# Editing a minibinder against a flavin reductase family protein

The target is a flavin reductase family protein from Actinomycetes.

Target sequence: MARLPTGVSIVTTRHGGGADHGFTAGTVTSVSLDPPLVSVCVARDANCYPAFAAASSFVVSVAGPGQAALARLFATKRADKFAGGRFRRTGCGALAVDGARLVLECRVWARYAGGDHDILVGEVIGGEVGEGDALVFVDRVFGTIAS

Starting binder sequence: NALESLLAKTNLSPKDKRALQAYYDELMNFAARNGVSSSMKAWGVFRFIQIIVFGVEYGFSPEEIEKFAKDFLKKFKKAVKKKKKKKKKKKKKQ

Predicted structure:
């Protein structure tokens, strides 16, 4: 039985050459209401760091219970993380996780050095609340479809 | 909705879950009535979720978590109204 840690998000970007990159973050935090800003820490030694260092936009997909396996995959350094999951291309270009609890479409606002991490700040320019009525749990004990 | 599945994962009492749900419902109703953009609504929901998540994780009481949620809702409403006033002034100048 897989359990998703509370507050885990899959953070994605599309590099200028068209490739998608992403990682799992527990560090996404609301920063400002006006403008609506969020922040995420990106480790400088992460394989995806060059893509995020050059990014003009990124997407935060807040993972639900049925997405624990996907969140674990995006916490690894494995290639082609996007092959097995369901994703939707957003207006900013980066992929959102289909069925995510919450999607935040972000334009990069600022970057700050934070030691062995960069603090990437994004202005939320698009969003989607809830996955509608469908819930899919990874747990073998049950599976839920929207009624 | 995102809040129902989140609350189901907490060990909060049914009473506390209903109270937080009521604040969430008020956030969503206010956003709908005031034409709040999808981006601002999504940000607001994200912040609300974080209040619950961090409140439970750091061991805050249900009363403290409810206070955080209430205070946030008040600030959210104020900011939305402030943005509306700025838009009206900008349009009149053009």
């Amino acid at each position: 039985m897989a359990r998703l840690p509370t507050g885990v998000s899959i953070v994605t970007t599309r590099h200028g050459g068209g490739a998608d990159h992403g990682f799992t973050a527990g560090t996404v935090t609301s920063v400002s209401l006006d403008p609506p800003l969020v922040s995420v820490c990106v480790a400088r030694d992460a394989n995806c760091y060059p893509a995020f260092a050059a990014a003009s936009s990124f997407v935060v997909s807040v993972a639900g219970p049925g997405q624990a396996a996907l969140a674990r995959l995006f916490a690894t350094k494995r290639a082609d993380k996007f092959a097995g999951g369901r994703f939707r291309r957003t207006g900013c270009g980066a992929l959102a996780v289909d069925g995510a609890r919450l999607v935040l479409e972000c334009r990069v606002w600022a970057r700050y050095a934070g030691g062995d991490h960069d603090i990437l700040v994004g202005e939320v320019i698009g969003g989607e609340v809830g996955e509608g009525d469908a819930l899919v749990f990874v747990d073998r004990v049950f599976g839920t479809i929207a009624s | 909705n995102a809040l129902e599945s989140l609350l189901a994962k907490t060990n909060l009492s049914p009473k506390d879950k209903r109270a937080l749900q009521a604040y969430y419902d008020e956030l969503m109703n206010f956003a709908a009535r005031n034409g709040v953009s999808s981006s601002m609504k999504a940000w607001g929901v994200f912040r609300f979720i974080q209040i619950i998540v961090f409140g439970v994780e750091y061991g805050f009481s249900p009363e403290e978590i409810e206070k955080f949620a209430k205070d946030f809702l008040k600030k959210f409403k104020k900011a939305v109204k402030k943005k509306k006033k700025k838009k009206k002034k900008k349009k009149k100048k053009q």

All structures and binding outcomes here are computed predictions, not measurements.

## Helix 3 and the target's strands

Candidate 1 makes the edits S39L and A79Y and is a poorer predicted binder than the start, which remains the working design. Binder S39, on helix 3, rests against target strand residues V124, I125 and G126, while A79, on helix 4, meets target loop residue L33. With both enlarged, the binder cannot be placed reliably. Crowding at either site is a plausible cause.

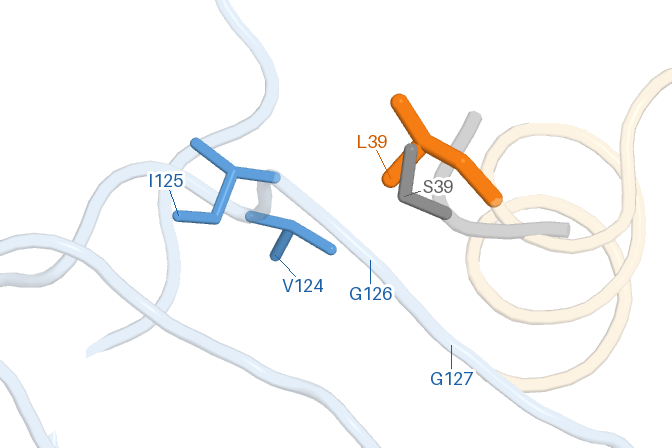
S39L beside target V124 to G127, with the old side chain gray, the new one orange and target residues blue. Each close-up shows one of several predicted models, with close polar atoms joined by dashes; the text follows the consensus of the predictions, so the two can differ.

With F46V and K75D, candidate 2 is also a poorer predicted binder. The ring of binder F46 lies in a largely hydrophobic patch formed by target V28, T29, S30, V38, V62, L102 and L104, whereas K75, on helix 4, only grazes target L33. No dependable complex emerges. Valine is probably too small to replace the ring, though the charge reversal may contribute.

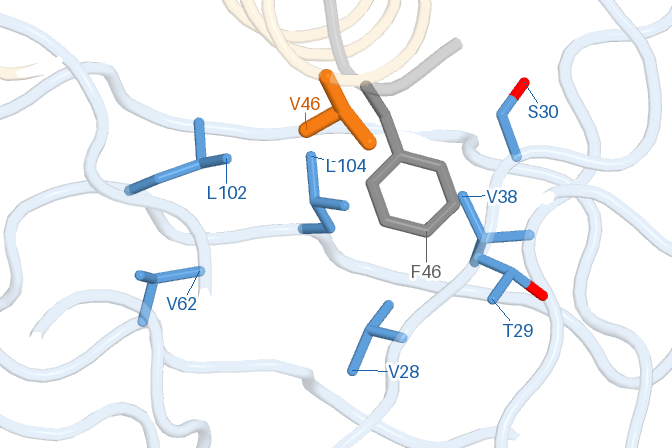
F46V among target V28, T29, S30, V38, V62, L102 and L104.

Candidate 3, carrying N1Y and W43F, is a comparable predicted binder and is not kept. Binder position 1 makes no lasting contact in either form. W43 lies against target S30, S32, L33 and P36 and hydrogen bonds to the backbone of S32 and L37. Phenylalanine lacks the ring NH for those bonds, but it keeps the packing and adds target V38, which may even out the trade.

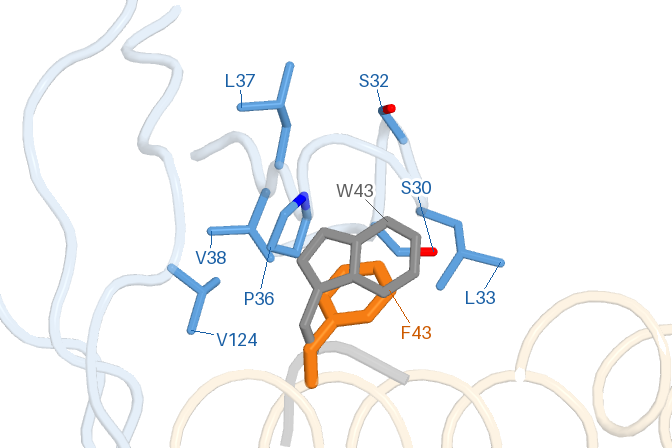
W43F with target S30, S32, L33, P36, L37 and V38.

R47D and K86E make candidate 4 a poorer predicted binder. Binder R47 leans on target S30 and hydrogen bonds to it, while K86, on helix 4, has no regular partner. The variant's position on the target is uncertain. A short, acidic aspartate likely cannot reproduce the arginine contact, although the two charge reversals cannot be judged separately.

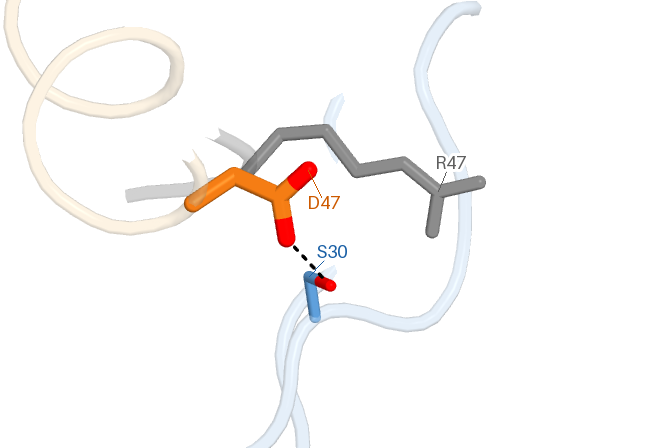
R47D next to target S30.

Candidate 5 combines S39I with V53Q and is a poorer predicted binder. Isoleucine puts a branched side chain where serine sits against target V124 to G126, and glutamine replaces a helix 3 valine that just brushes target T6. No trustworthy arrangement is found. The resemblance to candidate 1 suggests limited room at binder position 39.

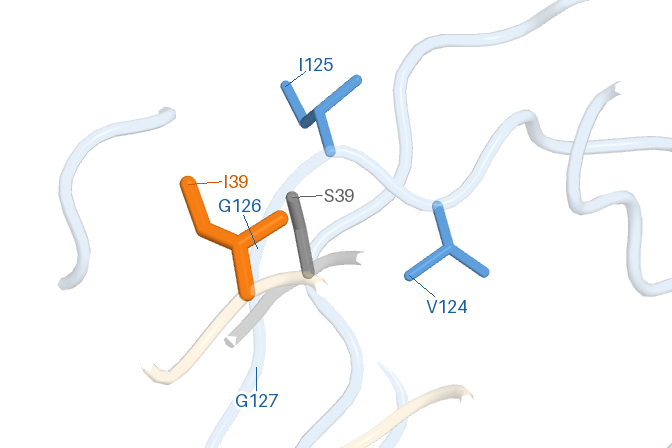
S39I alongside target V124 to G127.

The pair K9W and S39W, candidate 6, likewise gives a poorer predicted binder, with no well-defined placement. Binder K9, on helix 1, has no consistent target contact at this stage, so suspicion falls on the tryptophan facing target V124 to G126. Three bulky replacements for S39 now accompany setbacks, although each comes with a second edit.

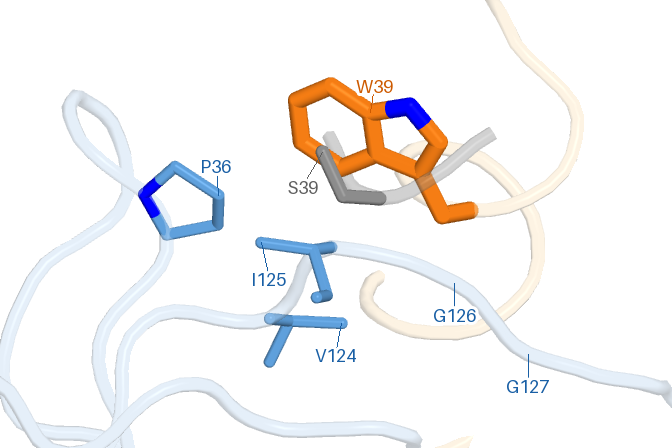
S39W near target P36 and V124 to G127.

## Around target S30 and the neighbouring strands

Candidate 7 introduces Q50E and A79V, is a better predicted binder, and becomes the working design. On helix 3, Q50 hydrogen bonds to the backbone of target V28 and S30 and to the S30 side chain. E50 gives up V28 and concentrates on S30, packing against it and bonding to both its backbone and its hydroxyl, a natural role for a carboxylate. Binder V79 keeps target L33 and also reaches D34. Elsewhere, binder V53 gains target F137 and binder K75 settles on target L33, while R47 stops packing against target S30. Either edit could account for the gain.

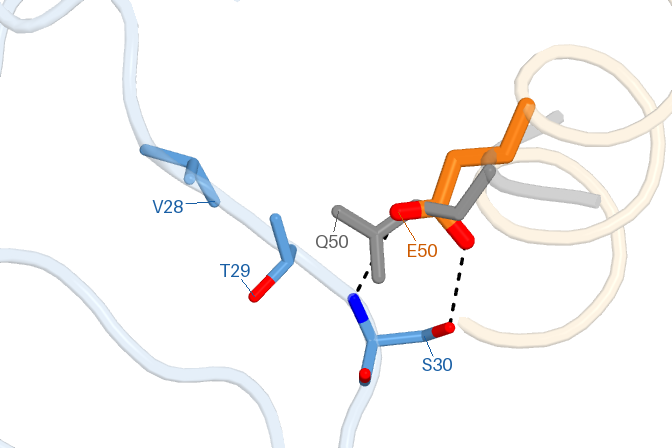
Q50E facing target V28, T29 and S30.

Adding V45A and K93H makes candidate 8 a far poorer predicted binder. Binder V45, on helix 3, nestles against target L102 and V129, while K93, near the binder's C terminus, has no stable contact. The variant finds no convincing place on the target. Trimming valine to alanine probably removes hydrophobic packing that the interface depends on.

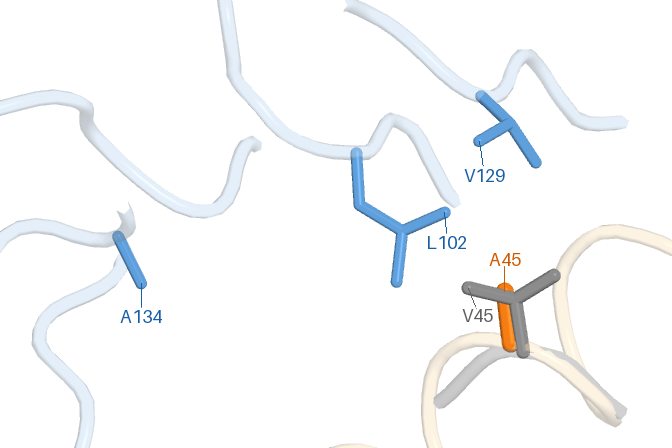
V45A with target L102, V129 and A134.

Candidate 9, with L3A and E50D, is a poorer predicted binder than the working design. Binder position 3 engages the target neither before nor after. D50 still bonds to the side chain of target S30 but loses the backbone bond and the packing, and binder V53 parts from target F137. Aspartate has the same charge as glutamate and is one carbon shorter, so reach appears to matter.

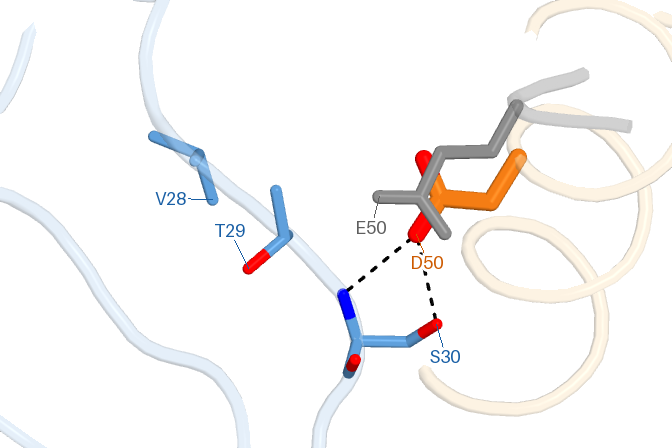
E50D beside target V28, T29 and S30.

E50L and V56W together yield a far poorer predicted binder in candidate 10, and its docking is unresolved. A leucine side chain cannot make the hydrogen bonds that E50 forms with target S30, which is the likeliest explanation. Binder V56, further along helix 3, has no persistent contact to lose, but the bulk of tryptophan could do harm of its own.

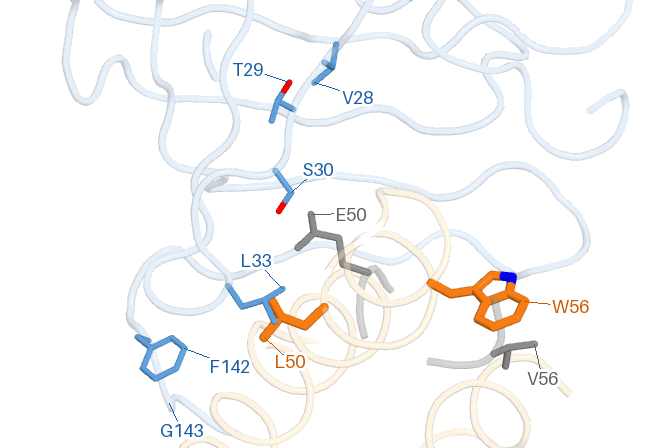
E50L and V56W with target V28 to S30, L33, F142 and G143.

Candidate 11 carries S39D and V53T and is about as good a predicted binder as the working design, which stays in place. D39 retains target V124 and I125 but not G126, and T53 meets target T6 where valine met F137. The binder shifts on the target. Position 39 thus seems to tolerate a short polar side chain, perhaps helped by that movement.

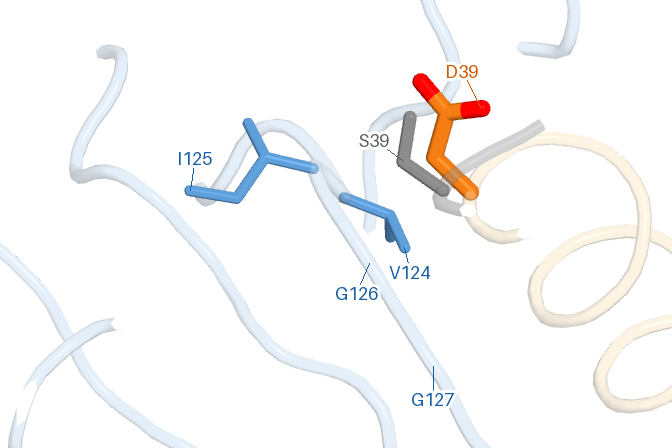
S39D next to target V124 to G127.

A2P with E50V, candidate 12, is a far poorer predicted binder, and no reliable complex results. Valine is short and nonpolar, so it cannot stand in for glutamate at target S30. Binder A2 only skims target G132, D133 and A134. Proline might alter the start of helix 1, but the parallel with candidate 10 points toward the lost hydrogen bonds.

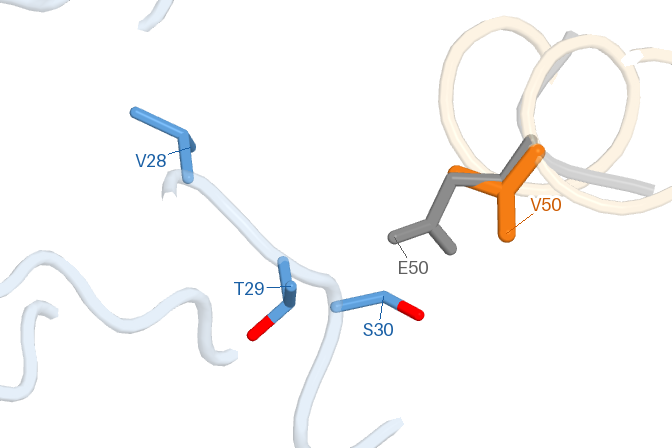
E50V, laid onto the earlier design's pose, near target V28, T29 and S30.

## Helix 1 and target R101

Candidate 13 brings A2V and K9E and is a better predicted binder, so both edits carry forward. Where alanine made only glancing contact, V2 sits against target R101, V129 and G130, and its backbone hydrogen bonds to R101. Binder K9 by now forms a salt bridge with target D139; E9 instead pairs with target R101 and touches P5. The binder shifts, with its V56 gaining target L4 and its V53 leaving target F137. The two edits appear to fasten helix 1 around the target arginine, though their shares are unknown.

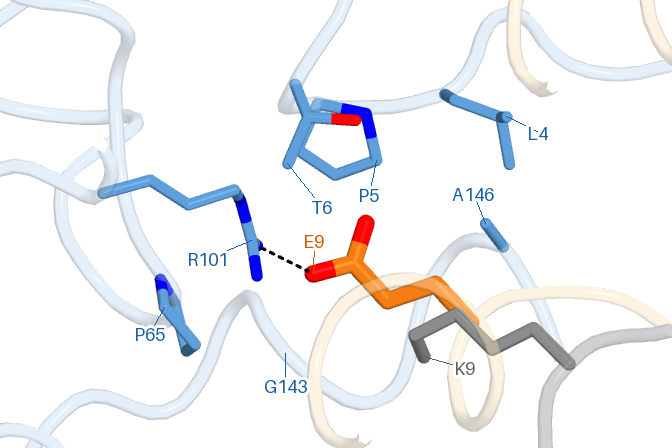
K9E with target residues including L4, P5, T6 and R101.

## Along the contact face of helix 3

With A42Q and V53L, candidate 14 is a far poorer predicted binder. Binder A42 lies against target G127. Glutamine keeps that contact, adds target E128 and hydrogen bonds to the backbone of V103 and E128, while binder position 53 moves from target L4 to T6. However, binder S5 loses its hydrogen bond to target R101, and binder E9 and M40 come away from target P5 and P36, respectively. The larger side chains may pry other parts of the interface loose, so new local bonds need not mean an overall gain.

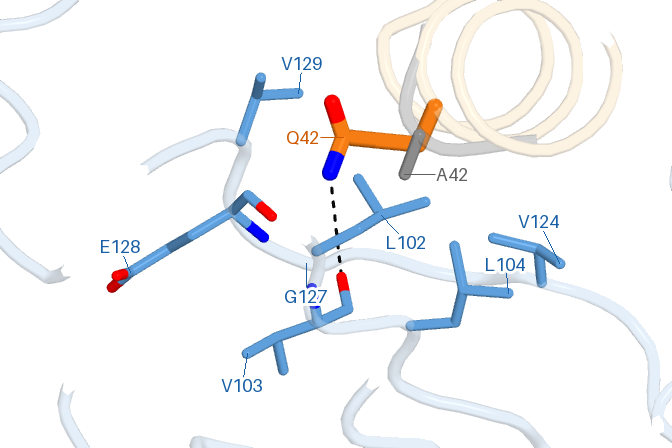
A42Q among target L102 to L104, V124 and G127 to V129.

Candidate 15 pairs L6V with W43F and, as a better predicted binder, becomes the working design. On helix 1, V6 rests on target R101 just as leucine did. F43 again trades tryptophan's backbone bonds for contact with target V38. The backbone of binder S5 now bonds to target R101, binder F72 reaches target L33 and binder V53 meets target T6, while V56 loses target L4. W43F brought no net change in candidate 3, so the benefit may come from L6V or from the altered surroundings.

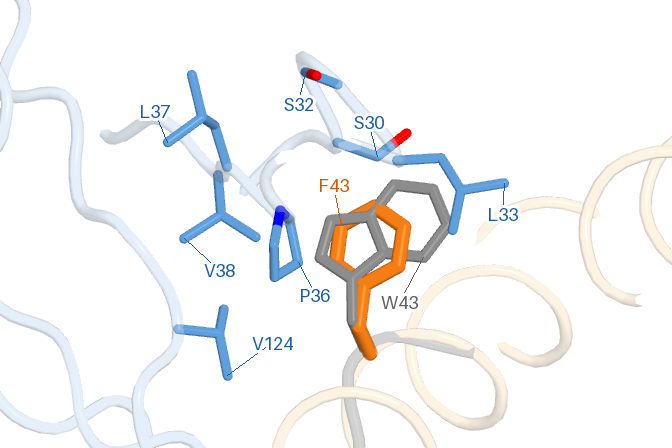
W43F surrounded by target S30, S32, L33, P36, L37 and V38.

S39A and V53T make candidate 16 a better predicted binder, and both are kept. A39 covers the same target V124, I125 and G126 as serine, and T53 stays on target T6, so the contacts do not explain the result. Alanine is small, nonpolar and favorable in helices, which may suit this close approach. Candidate 11 also contains V53T, but on a different background, so it does not separate the two edits.

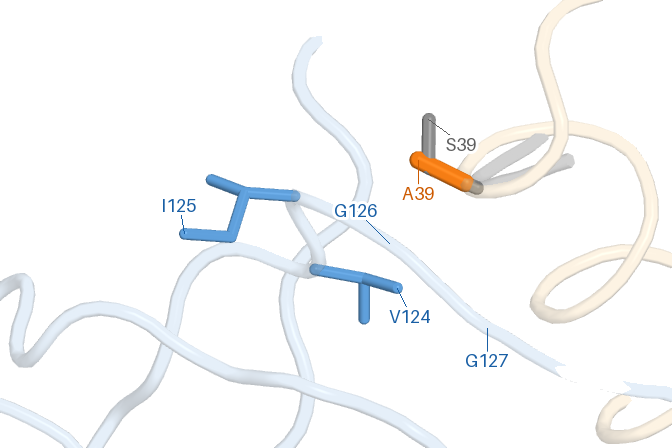
S39A against target V124 to G127.

Candidate 17, bearing Y24I and E50M, is a far poorer predicted binder and has no clear binding position. Binder Y24, on helix 2, makes only faint contact with target V129, though it could matter to the binder's own fold. Methionine has the length to reach target S30 but is a poor hydrogen bond partner, suggesting that reach alone is not enough at position 50.

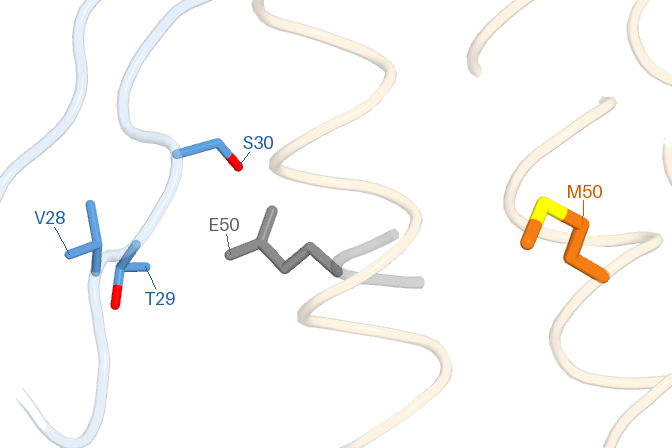
E50M, laid onto the earlier design's pose, beside target V28, T29 and S30.

## The whole interface

The best design is candidate 16, a far better predicted binder than the start, with a confidently modelled interface. It carries A2V, L6V, K9E, S39A, W43F, Q50E, V53T and A79V.

Final binder sequence: NVLESVLAETNLSPKDKRALQAYYDELMNFAARNGVSSAMKAFGVFRFIEIITFGVEYGFSPEEIEKFAKDFLKKFKKVVKKKKKKKKKKKKKQ

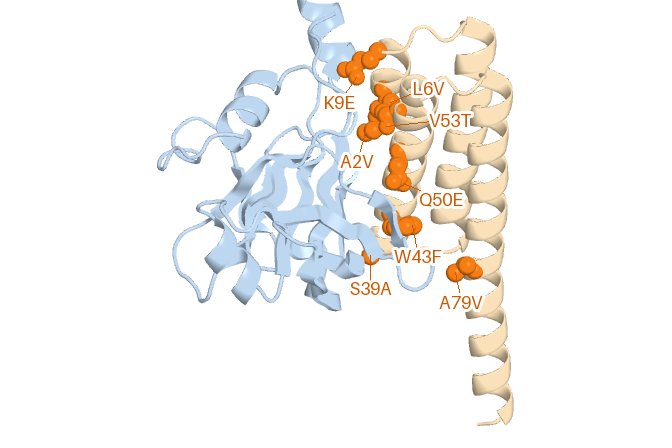
The whole final complex, with the target pale blue, the binder pale orange and side chains that differ from the start as orange spheres.

The predictions favor a binder that lays a mostly hydrophobic face of helix 3 across the target's strands. Binder F46 fills the patch around target V38, V62, L102 and L104, and V45 covers target L102 and V129. An aromatic ring at binder position 43 lies by target L33 and P36, and phenylalanine suffices. Small side chains suit binder positions 39 and 42, where the helix passes target V124 to G127. Position 50 calls for a polar side chain long enough to hydrogen bond to both the backbone and the hydroxyl of target S30, with glutamate in the best designs.

Around that core, the predictions favor helix 1 gathering on target R101, using valines at binder positions 2 and 6 for packing, S5 for hydrogen bonds and E9 for a salt bridge. Helix 4 covers target L33 with the hydrophobic F72 and V79, and its K83 pairs with target D34.

They disfavor bulk at binder positions 39 and 42, smaller side chains at 45 and 46, aspartate at 47, and a shortened or nonpolar residue at 50. Because every edit comes paired with another, these preferences are inferences, best supported at positions 39 and 50, where several replacements agree.